The binder, an antibody Fv, covered a largely helical surface of a DUF600 family protein from Pseudomonas. There, hydrophobic side chains lay among charged ones, with loops around the edge.

Target sequence: MSTDQGIYQGLGEILSAIAPQQAQWVSVEVELSPTGDHAKLFYDYQTEGSEPQWFVPEPARVDHDIRLLLIKLRAYFAGNNLFEQGKPWTRCMIKLDLQTGKFAADFKYE

Starting design: VH: QVQLVQSGAEVKKPGASVKVSCKASGYTFNNYFINWVRQATGQGLEWMGWMHLRSPVPRYAQKFQGRVTMTRNTSISTAYMELSSLRSEDTAVYYCARIPDPYFPPDDDEESVWGQGTTVTVSS VL: QSVLTQPPSVSAAPGQKVTISCSGSSSNIDGYGVYWYQQLPGTAPKLLIYSNDQRPSGIPDRFSGSKSGTSATLGITGLQTGDEADYYCGTWGLNITINYVFGGGTKLTVL

Computed backbone of the complex, before any changes:
């Protein structure tokens, strides 16, 4: 398993652990500061037959753990020249499909 | 009362596979993880991985990655752990357990349920 | 190799008190709830303490838990010969992935 795949697995494990009951998928969108010392995190989920809904995980440890993993992921991008046009991404959208286990990550620059 | 009941003891030869079952009864466990833990004679507890009963995607401890497969059948509330390429070092008691969620504190007694253990002996 | 460090053994006379330490790190004990398990000979582990200091129903109040920083402690007062067992701490930890970790265990002998 490559180092970035391990980080994606860790992010998926956190999302799986916090997912609301009956969720079909769960997601987090993260605005990560340039140094990674703070982040804004926005969580969403959807149950069958309903519109997507936002939520806030109660334990502050959730935000902390996701931020730490994204710091590692952005460092992986830097070390492997994966940034678009040499610029670090500033937002990350992670989505886990709880029915299939499919994981998606989307990155935004600026 | 919530119980986890495991399949019976197994004797296997090196290189074989073993599949242990763990049936949950009492309350529905669809929103809980089942953990697998093993203990060789005279040794400590060793976490092998976990699986949420409603999710098809298990998580394995690094030591067992590539040799362990965890599955479930939600219609009968049963989790399974299969360990392949058995060696003598895999001789142990294997437990299924509900270990509390890492982020959400448990409700009362529902948080500590261990199966009775399944002895797996690997000998030639 | 155990990520959480416990003394390998402790002993005390009936009626006395013992404490069992569990030492971890910022990636586990400091950030997650700590659990304590009692394992009597030949039996499955049994939960004694959850979420650092909470007792499940049926566990007597002579069992207590605490956590400070990266360390946790199980306290047992009024020792009885039936308390002779192996005791394990456990908690979750993040090292790229979420893993459950146990201490190496402590054998309690009641003399």
């Amino acid at each position: 398993m490559s180092t970035d795949q391990g980080i994606y697995q860790g992010l998926g494990e956190i999302l799986s652990a916090i997912a609301p009951q009956q969720a079909q998928w769960v997601s987090v969108e993260v605005e990560l500061s340039p140094t990674g010392d703070h982040a804004k995190l926005f969580y969403d989920y959807q149950t069958e037959g309903s519109e997507p809904q936002w939520f806030v995980p109660e334990p502050a440890r959730v935000d902390h753990d996701i931020r730490l993993l994204l710091i590692k992921l952005r460092a992986y991008f830097a070390g492997n020249n994966l940034f678009e046009q040499g610029k670090p991404w500033t937002r990350c959208m992670i989505k886990l499909d709880l029915q299939t286990g499919k994981f998606a990550a989307d990155f935004k620059y600026e | 009362q919530v119980q986890l009941v495991q399949s019976g003891a197994e004797v296997k030869k090196p290189g074989a596979s073993v599949k242990v079952s763990c049936k949950a009864s009492g309350y529905t466990f669809n929103n809980y993880f089942i953990n697998w833990v093993r203990q060789a004679t005279g040794q400590g507890l060793e976490w092998m991985g976990w699986m949420h009963l409603r999710s098809p995607v298990p998580r394995y401890a690094q030591k067992f990655q590539g040799r362990v497969t965890m599955t479930r059948n939600t219609s009968i509330s049963t989790a399974y752990m299969e360990l392949s390429s058995l060696r003598s070092e895999d001789t142990a008691v294997y437990y299924c357990a509900r270990i509390p969620d890492p982020y959400f504190p448990p409700d009362d007694d529902e948080e500590s349920v261990w199966g009775q253990g399944t002895t797996v002996t690997v000998s030639s | 190799q155990s990520v959480l460090t416990q003394p390998p053994s402790v002993s005390a006379a009936p009626g006395q008190k013992v404490t069992i330490s569990c030492s971890g790190s910022s990636s586990n004990i400091d950030g997650y709830g700590v659990y304590w398990y009692q394992q009597l000979p030949g039996t499955a582990p049994k939960l004694l303490i959850y979420s650092n200091d909470q007792r499940p129903s049926g566990i007597p109040d002579r069992f207590s838990g605490s956590k400070s920083g990266t360390s946790a402690t199980l306290g047992i007062t009024g020792l009885q010969t039936g308390d002779e067992a192996d005791y394990y701490c456990g908690t979750w930890g993040l090292n790229i992935t979420i893993n459950y970790v146990f201490g190496g265990g402590t054998k309690l002998t009641v003399l």

All structures and outcomes described here were computed, and no affinity was measured. Binder residues are marked VH or VL, and residues without a chain label belong to the target. Numbering runs sequentially along each chain and follows no antibody scheme.

## Round 1: VL L94→F

VL L94, in CDR-L3, rested against target D65 and was changed to phenylalanine. The predicted outcome for engagement of the target was a large loss, so the starting design stayed. The variant had no reliable pose from which to read contacts. A rigid aromatic ring may have been too bulky for the space that leucine filled.

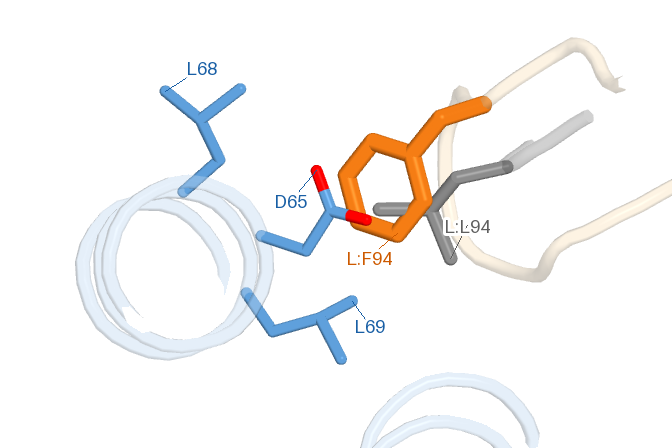
VL L94→F is shown near D65, L68 and L69, with the old side chain gray, the new one orange and target residues blue. These views use one predicted model apiece and draw its polar contacts as dashes; the description keeps to bonds found in a majority of the models.

## Round 2: VL G31→A

VL G31, in CDR-L1, only grazed R61, and the change to alanine added a methyl group. The starting design remained by far the better predicted binder. The variant could not be placed with confidence. So faint a contact did not explain the result, though the loop may have needed a backbone shape that favors glycine.

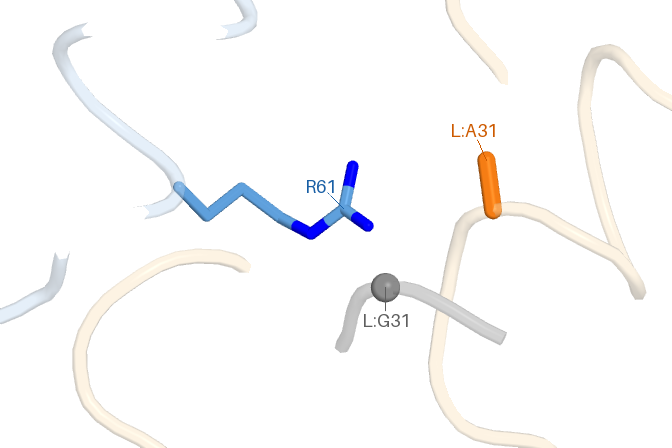
VL G31→A is shown beside target R61.

## Round 3: VL L94→K

Lysine replaced VL L94, putting a positive charge where leucine had touched the acidic D65. In its presence, predicted binding appeared greatly diminished, and the change was dropped. No dependable pose emerged. A nearby opposite charge was apparently a poor substitute for leucine's compact, nonpolar fit.

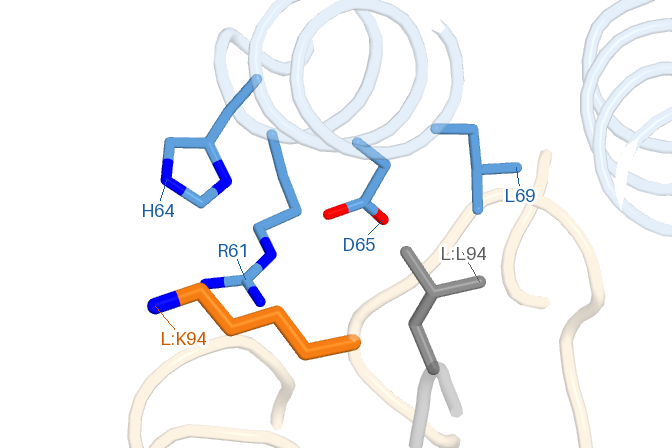
VL L94→K is laid onto the earlier design's pose, near target R61, H64, D65 and L69.

## Round 4: VH H52→N

VH H52, in CDR-H2, had no consistent contact with the target and was changed to asparagine. The modelled interaction benefited, and this variant became the best design so far.

VH N52 sat against S16 and hydrogen-bonded to both its side chain and its backbone. Nearby, VH R54 gained a hydrogen bond to the backbone of A17. The small amide, able to donate and accept hydrogen bonds, probably matched the serine better than the histidine ring had.

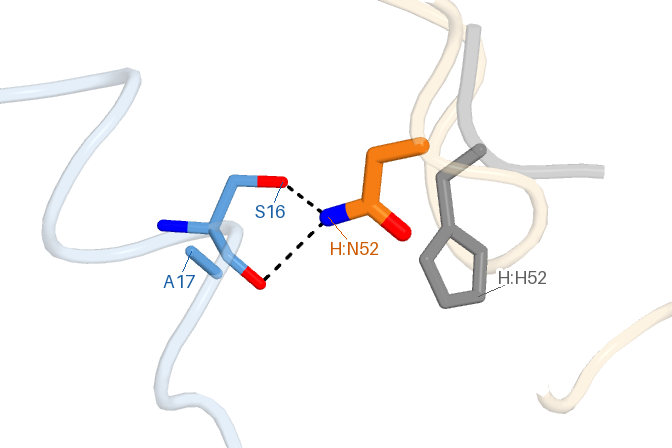
VH H52→N is shown with target S16 and A17.

## Round 5: VL L94→K with VH N52

Lysine was tried at VL L94 in the design carrying VH N52, where the leucine touched both D65 and L69. The computed result for target engagement was a large loss against the best design so far, and leucine was kept. Again the pose was uncertain. Taken with phenylalanine, this suggested a site suited to a nonpolar side chain of moderate size.

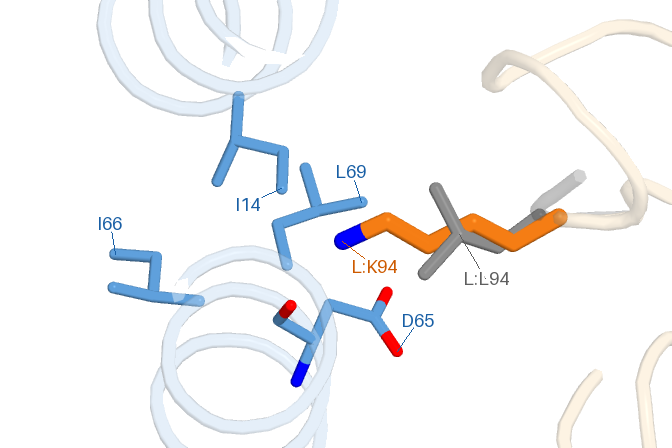
VL L94→K is overlaid on the earlier design's pose, near target I14, D65, I66 and L69.

## Round 6: VL I96→W

VL I96, in CDR-L3, lay against the helical residues G6 and I7 and was changed to tryptophan. The best design so far was predicted to remain much the stronger binder. No convincing pose was found for the variant. Glycine lets a partner come close to a helix, and the large indole may not have fitted at that distance.

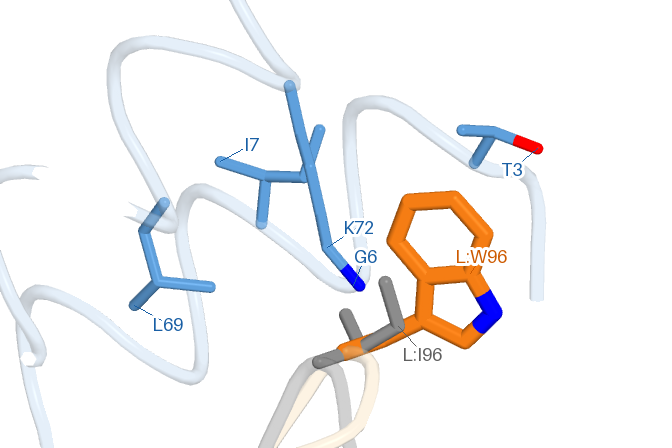
VL I96→W is shown among target T3, G6, I7, L69 and K72.

## Round 7: VL Y32→V

VL Y32, in CDR-L1, leaned on R61 and hydrogen-bonded to D65. With valine in its place, modelled binding appeared sharply reduced, so tyrosine stayed. The variant's position on the target was unresolved. Valine has neither the ring's reach nor its hydroxyl, and probably could supply neither contact.

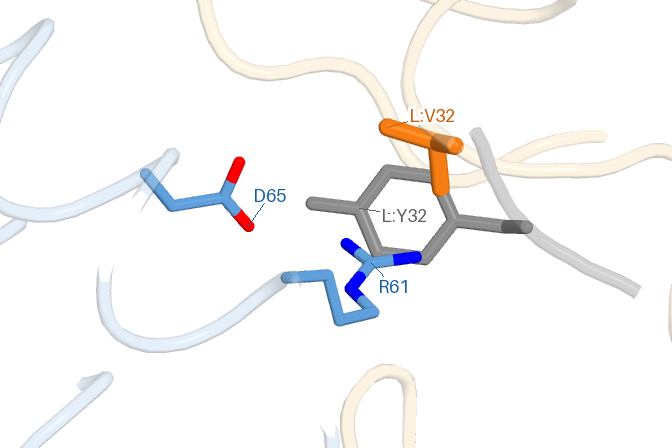
VL Y32→V is shown with target R61 and D65.

## Round 8: VL I98→N

Asparagine replaced VL I98, a CDR-L3 residue that packed against E13 and I14 and hydrogen-bonded to E13 through its own backbone. The predicted interaction suffered heavily, and the change was set aside. There was no trustworthy pose to inspect. A polar amide was likely a poor partner for the hydrophobic I14.

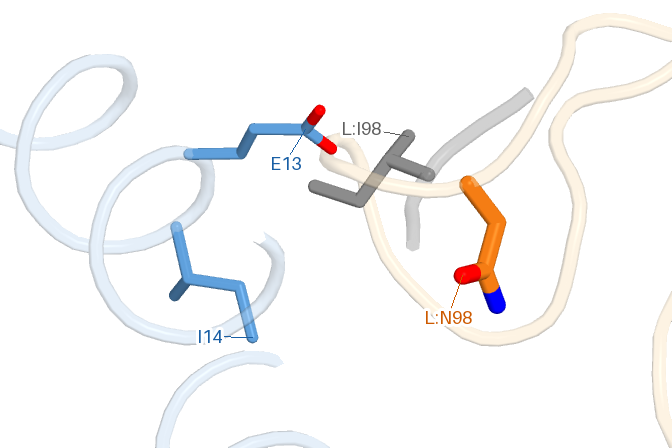
VL I98→N is laid onto the earlier design's pose, beside target E13 and I14.

## Round 9: VH Y103→N

VH Y103, in CDR-H3, touched I14, A17, R61, V62 and D65, and also hydrogen-bonded to D65. The outcome of changing it to asparagine was a large loss in predicted engagement, and tyrosine was retained. The variant could not be positioned reliably. The ring had spanned two helical stretches of the target, which the short amide presumably could not do.

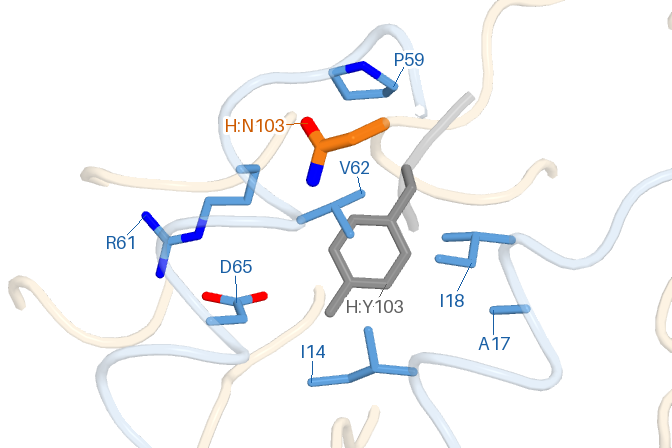
VH Y103→N is overlaid on the earlier design's pose, among target I14, A17, I18, P59, R61, V62 and D65.

## Round 10: VL I98→V

VL I98, still against E13 and I14, was changed to valine, which is also branched and nonpolar but one carbon smaller. The best design so far remained the better predicted binder by a wide margin. The variant's pose was uncertain. Together with asparagine, this implied that isoleucine's full length mattered and that being hydrophobic was not enough.

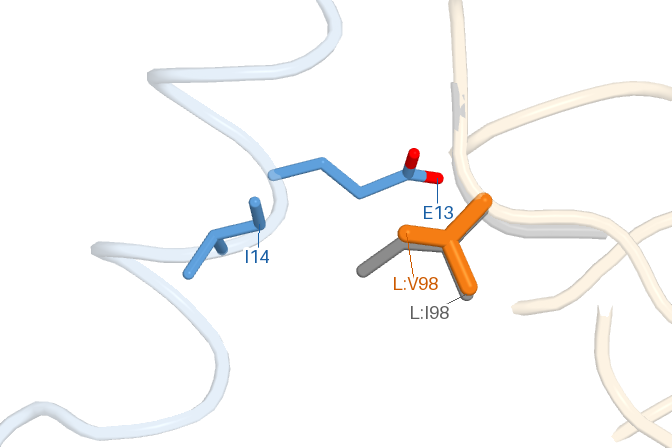
VL I98→V is shown with target E13 and I14.

## Round 11: VH R54→K

VH R54, in CDR-H2, hydrogen-bonded to the backbone of A17 and A19. With lysine there, predicted binding appeared enhanced, and the change was carried forward alongside VH N52.

VH K54 kept the same bonds, while VH Y103 picked up a contact with I18. Backbone carbonyls at the end of a helix suit a positive group, and lysine's smaller tip may have fitted more easily. The similar contacts left the reason uncertain.

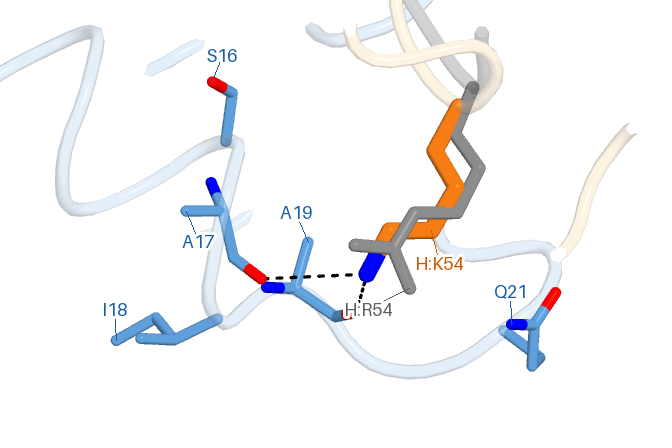
VH R54→K is shown near target S16, A17, I18, A19 and Q21.

## Round 12: VH P58→T

VH P58, in CDR-H2, made no lasting contact with the target and was changed to threonine. The computed interaction benefited greatly, making this the best design so far.

The backbone of VH T58 hydrogen-bonded to Q9. VH W50 also gained packing against E13, and VH V57 against E13 and S16. Proline restricts the backbone and lacks an amide hydrogen, so its removal probably let this segment settle onto the helix. That may have mattered more than the threonine side chain itself.

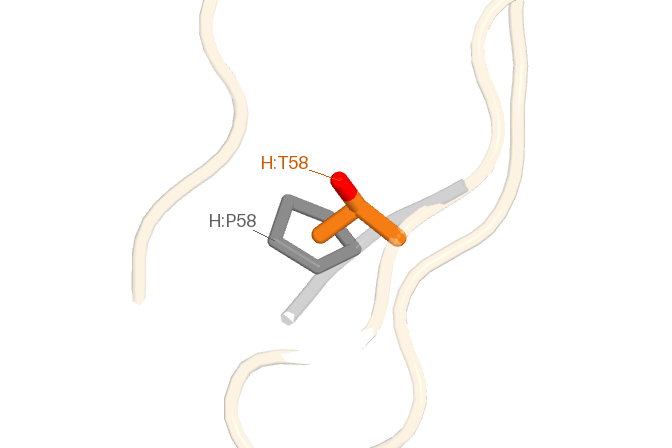
VH P58→T is shown with no target residue close enough to be drawn.

## Round 13: VL I96→D

Aspartate replaced VL I96, exchanging the nonpolar side chain on G6 and I7 for a short acidic one. The predicted outcome for target engagement was an improvement, and the change joined those already kept.

In place of the old packing, VL D96 formed a hydrogen bond to S2 and a salt bridge with K72. This edge of the site seemed to reward polar pairing more than the nonpolar bulk of isoleucine or tryptophan.

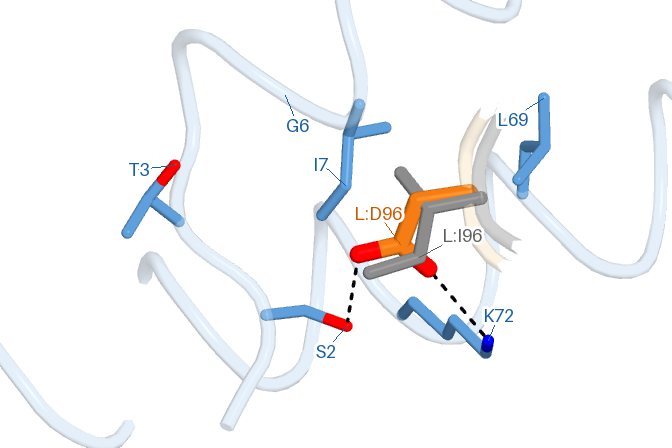
VL I96→D is shown among target S2, T3, G6, I7, L69 and K72.

## Round 14: VH N52→F

VH N52, hydrogen-bonded to the side chain and backbone of S16, was changed to phenylalanine. The best design so far was predicted to bind far better than this variant, so asparagine stayed.

VH F52 lay against S16 and A17 without those bonds. VH K54 also lost its bond to the A17 backbone, and VH N30 lost its hydrogen bond and packing with Q21. The ring probably displaced its neighbors. Like histidine, it seemed less suited to this spot than a small amide.

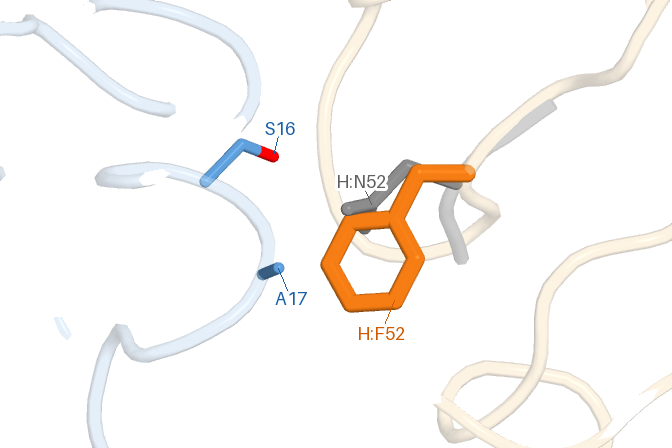
VH N52→F is shown with target S16 and A17.

## The best design and what the target favored

The best design overall came from round 13 and combined VH H52→N, VH R54→K, VH P58→T and VL I96→D. Its predicted binding was far better than that of the starting design, and its interface was modelled with confidence.

Final design: VH: QVQLVQSGAEVKKPGASVKVSCKASGYTFNNYFINWVRQATGQGLEWMGWMNLKSPVTRYAQKFQGRVTMTRNTSISTAYMELSSLRSEDTAVYYCARIPDPYFPPDDDEESVWGQGTTVTVSS VL: QSVLTQPPSVSAAPGQKVTISCSGSSSNIDGYGVYWYQQLPGTAPKLLIYSNDQRPSGIPDRFSGSKSGTSATLGITGLQTGDEADYYCGTWGLNDTINYVFGGGTKLTVL

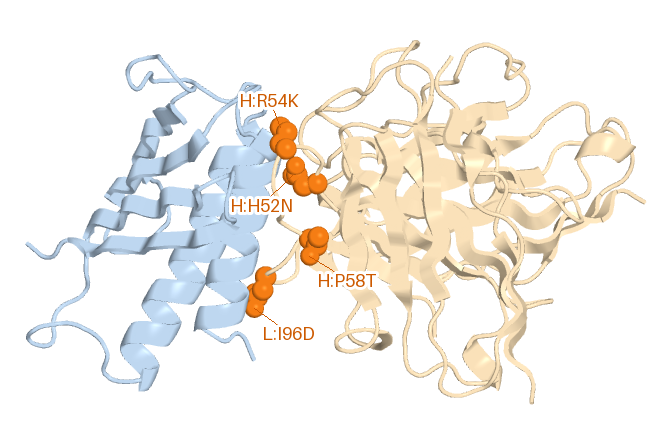
The whole final complex is shown with the target pale blue, the binder pale orange and the side chains that differ from the start as orange spheres.

At the center of the interface, the predictions favored aromatic residues that could also hydrogen-bond. VH Y103 and VL Y32 both lay against R61 and bonded to D65, with VH Y103 reaching across to I14, A17 and I18. Beside them, closely fitting aliphatic residues were preferred: VL L94 on D65 and L69, and VL I98 on E13 and I14. VH F33, VH P56 and VH F104 added packing but were never varied.

Around that center, the predictions favored specific polar contacts. These came from a small amide at VH 52 facing S16, lysine at VH 54 facing the A17 and A19 backbone, threonine over proline at VH 58 near Q9, and a short acid at VL 96 facing S2 and K72.

They weighed against shrinking either tyrosine or VL I98, replacing VL G31 with even an alanine, putting lysine at VL 94, and placing bulky aromatic rings at VH 52, VL 94 or VL 96.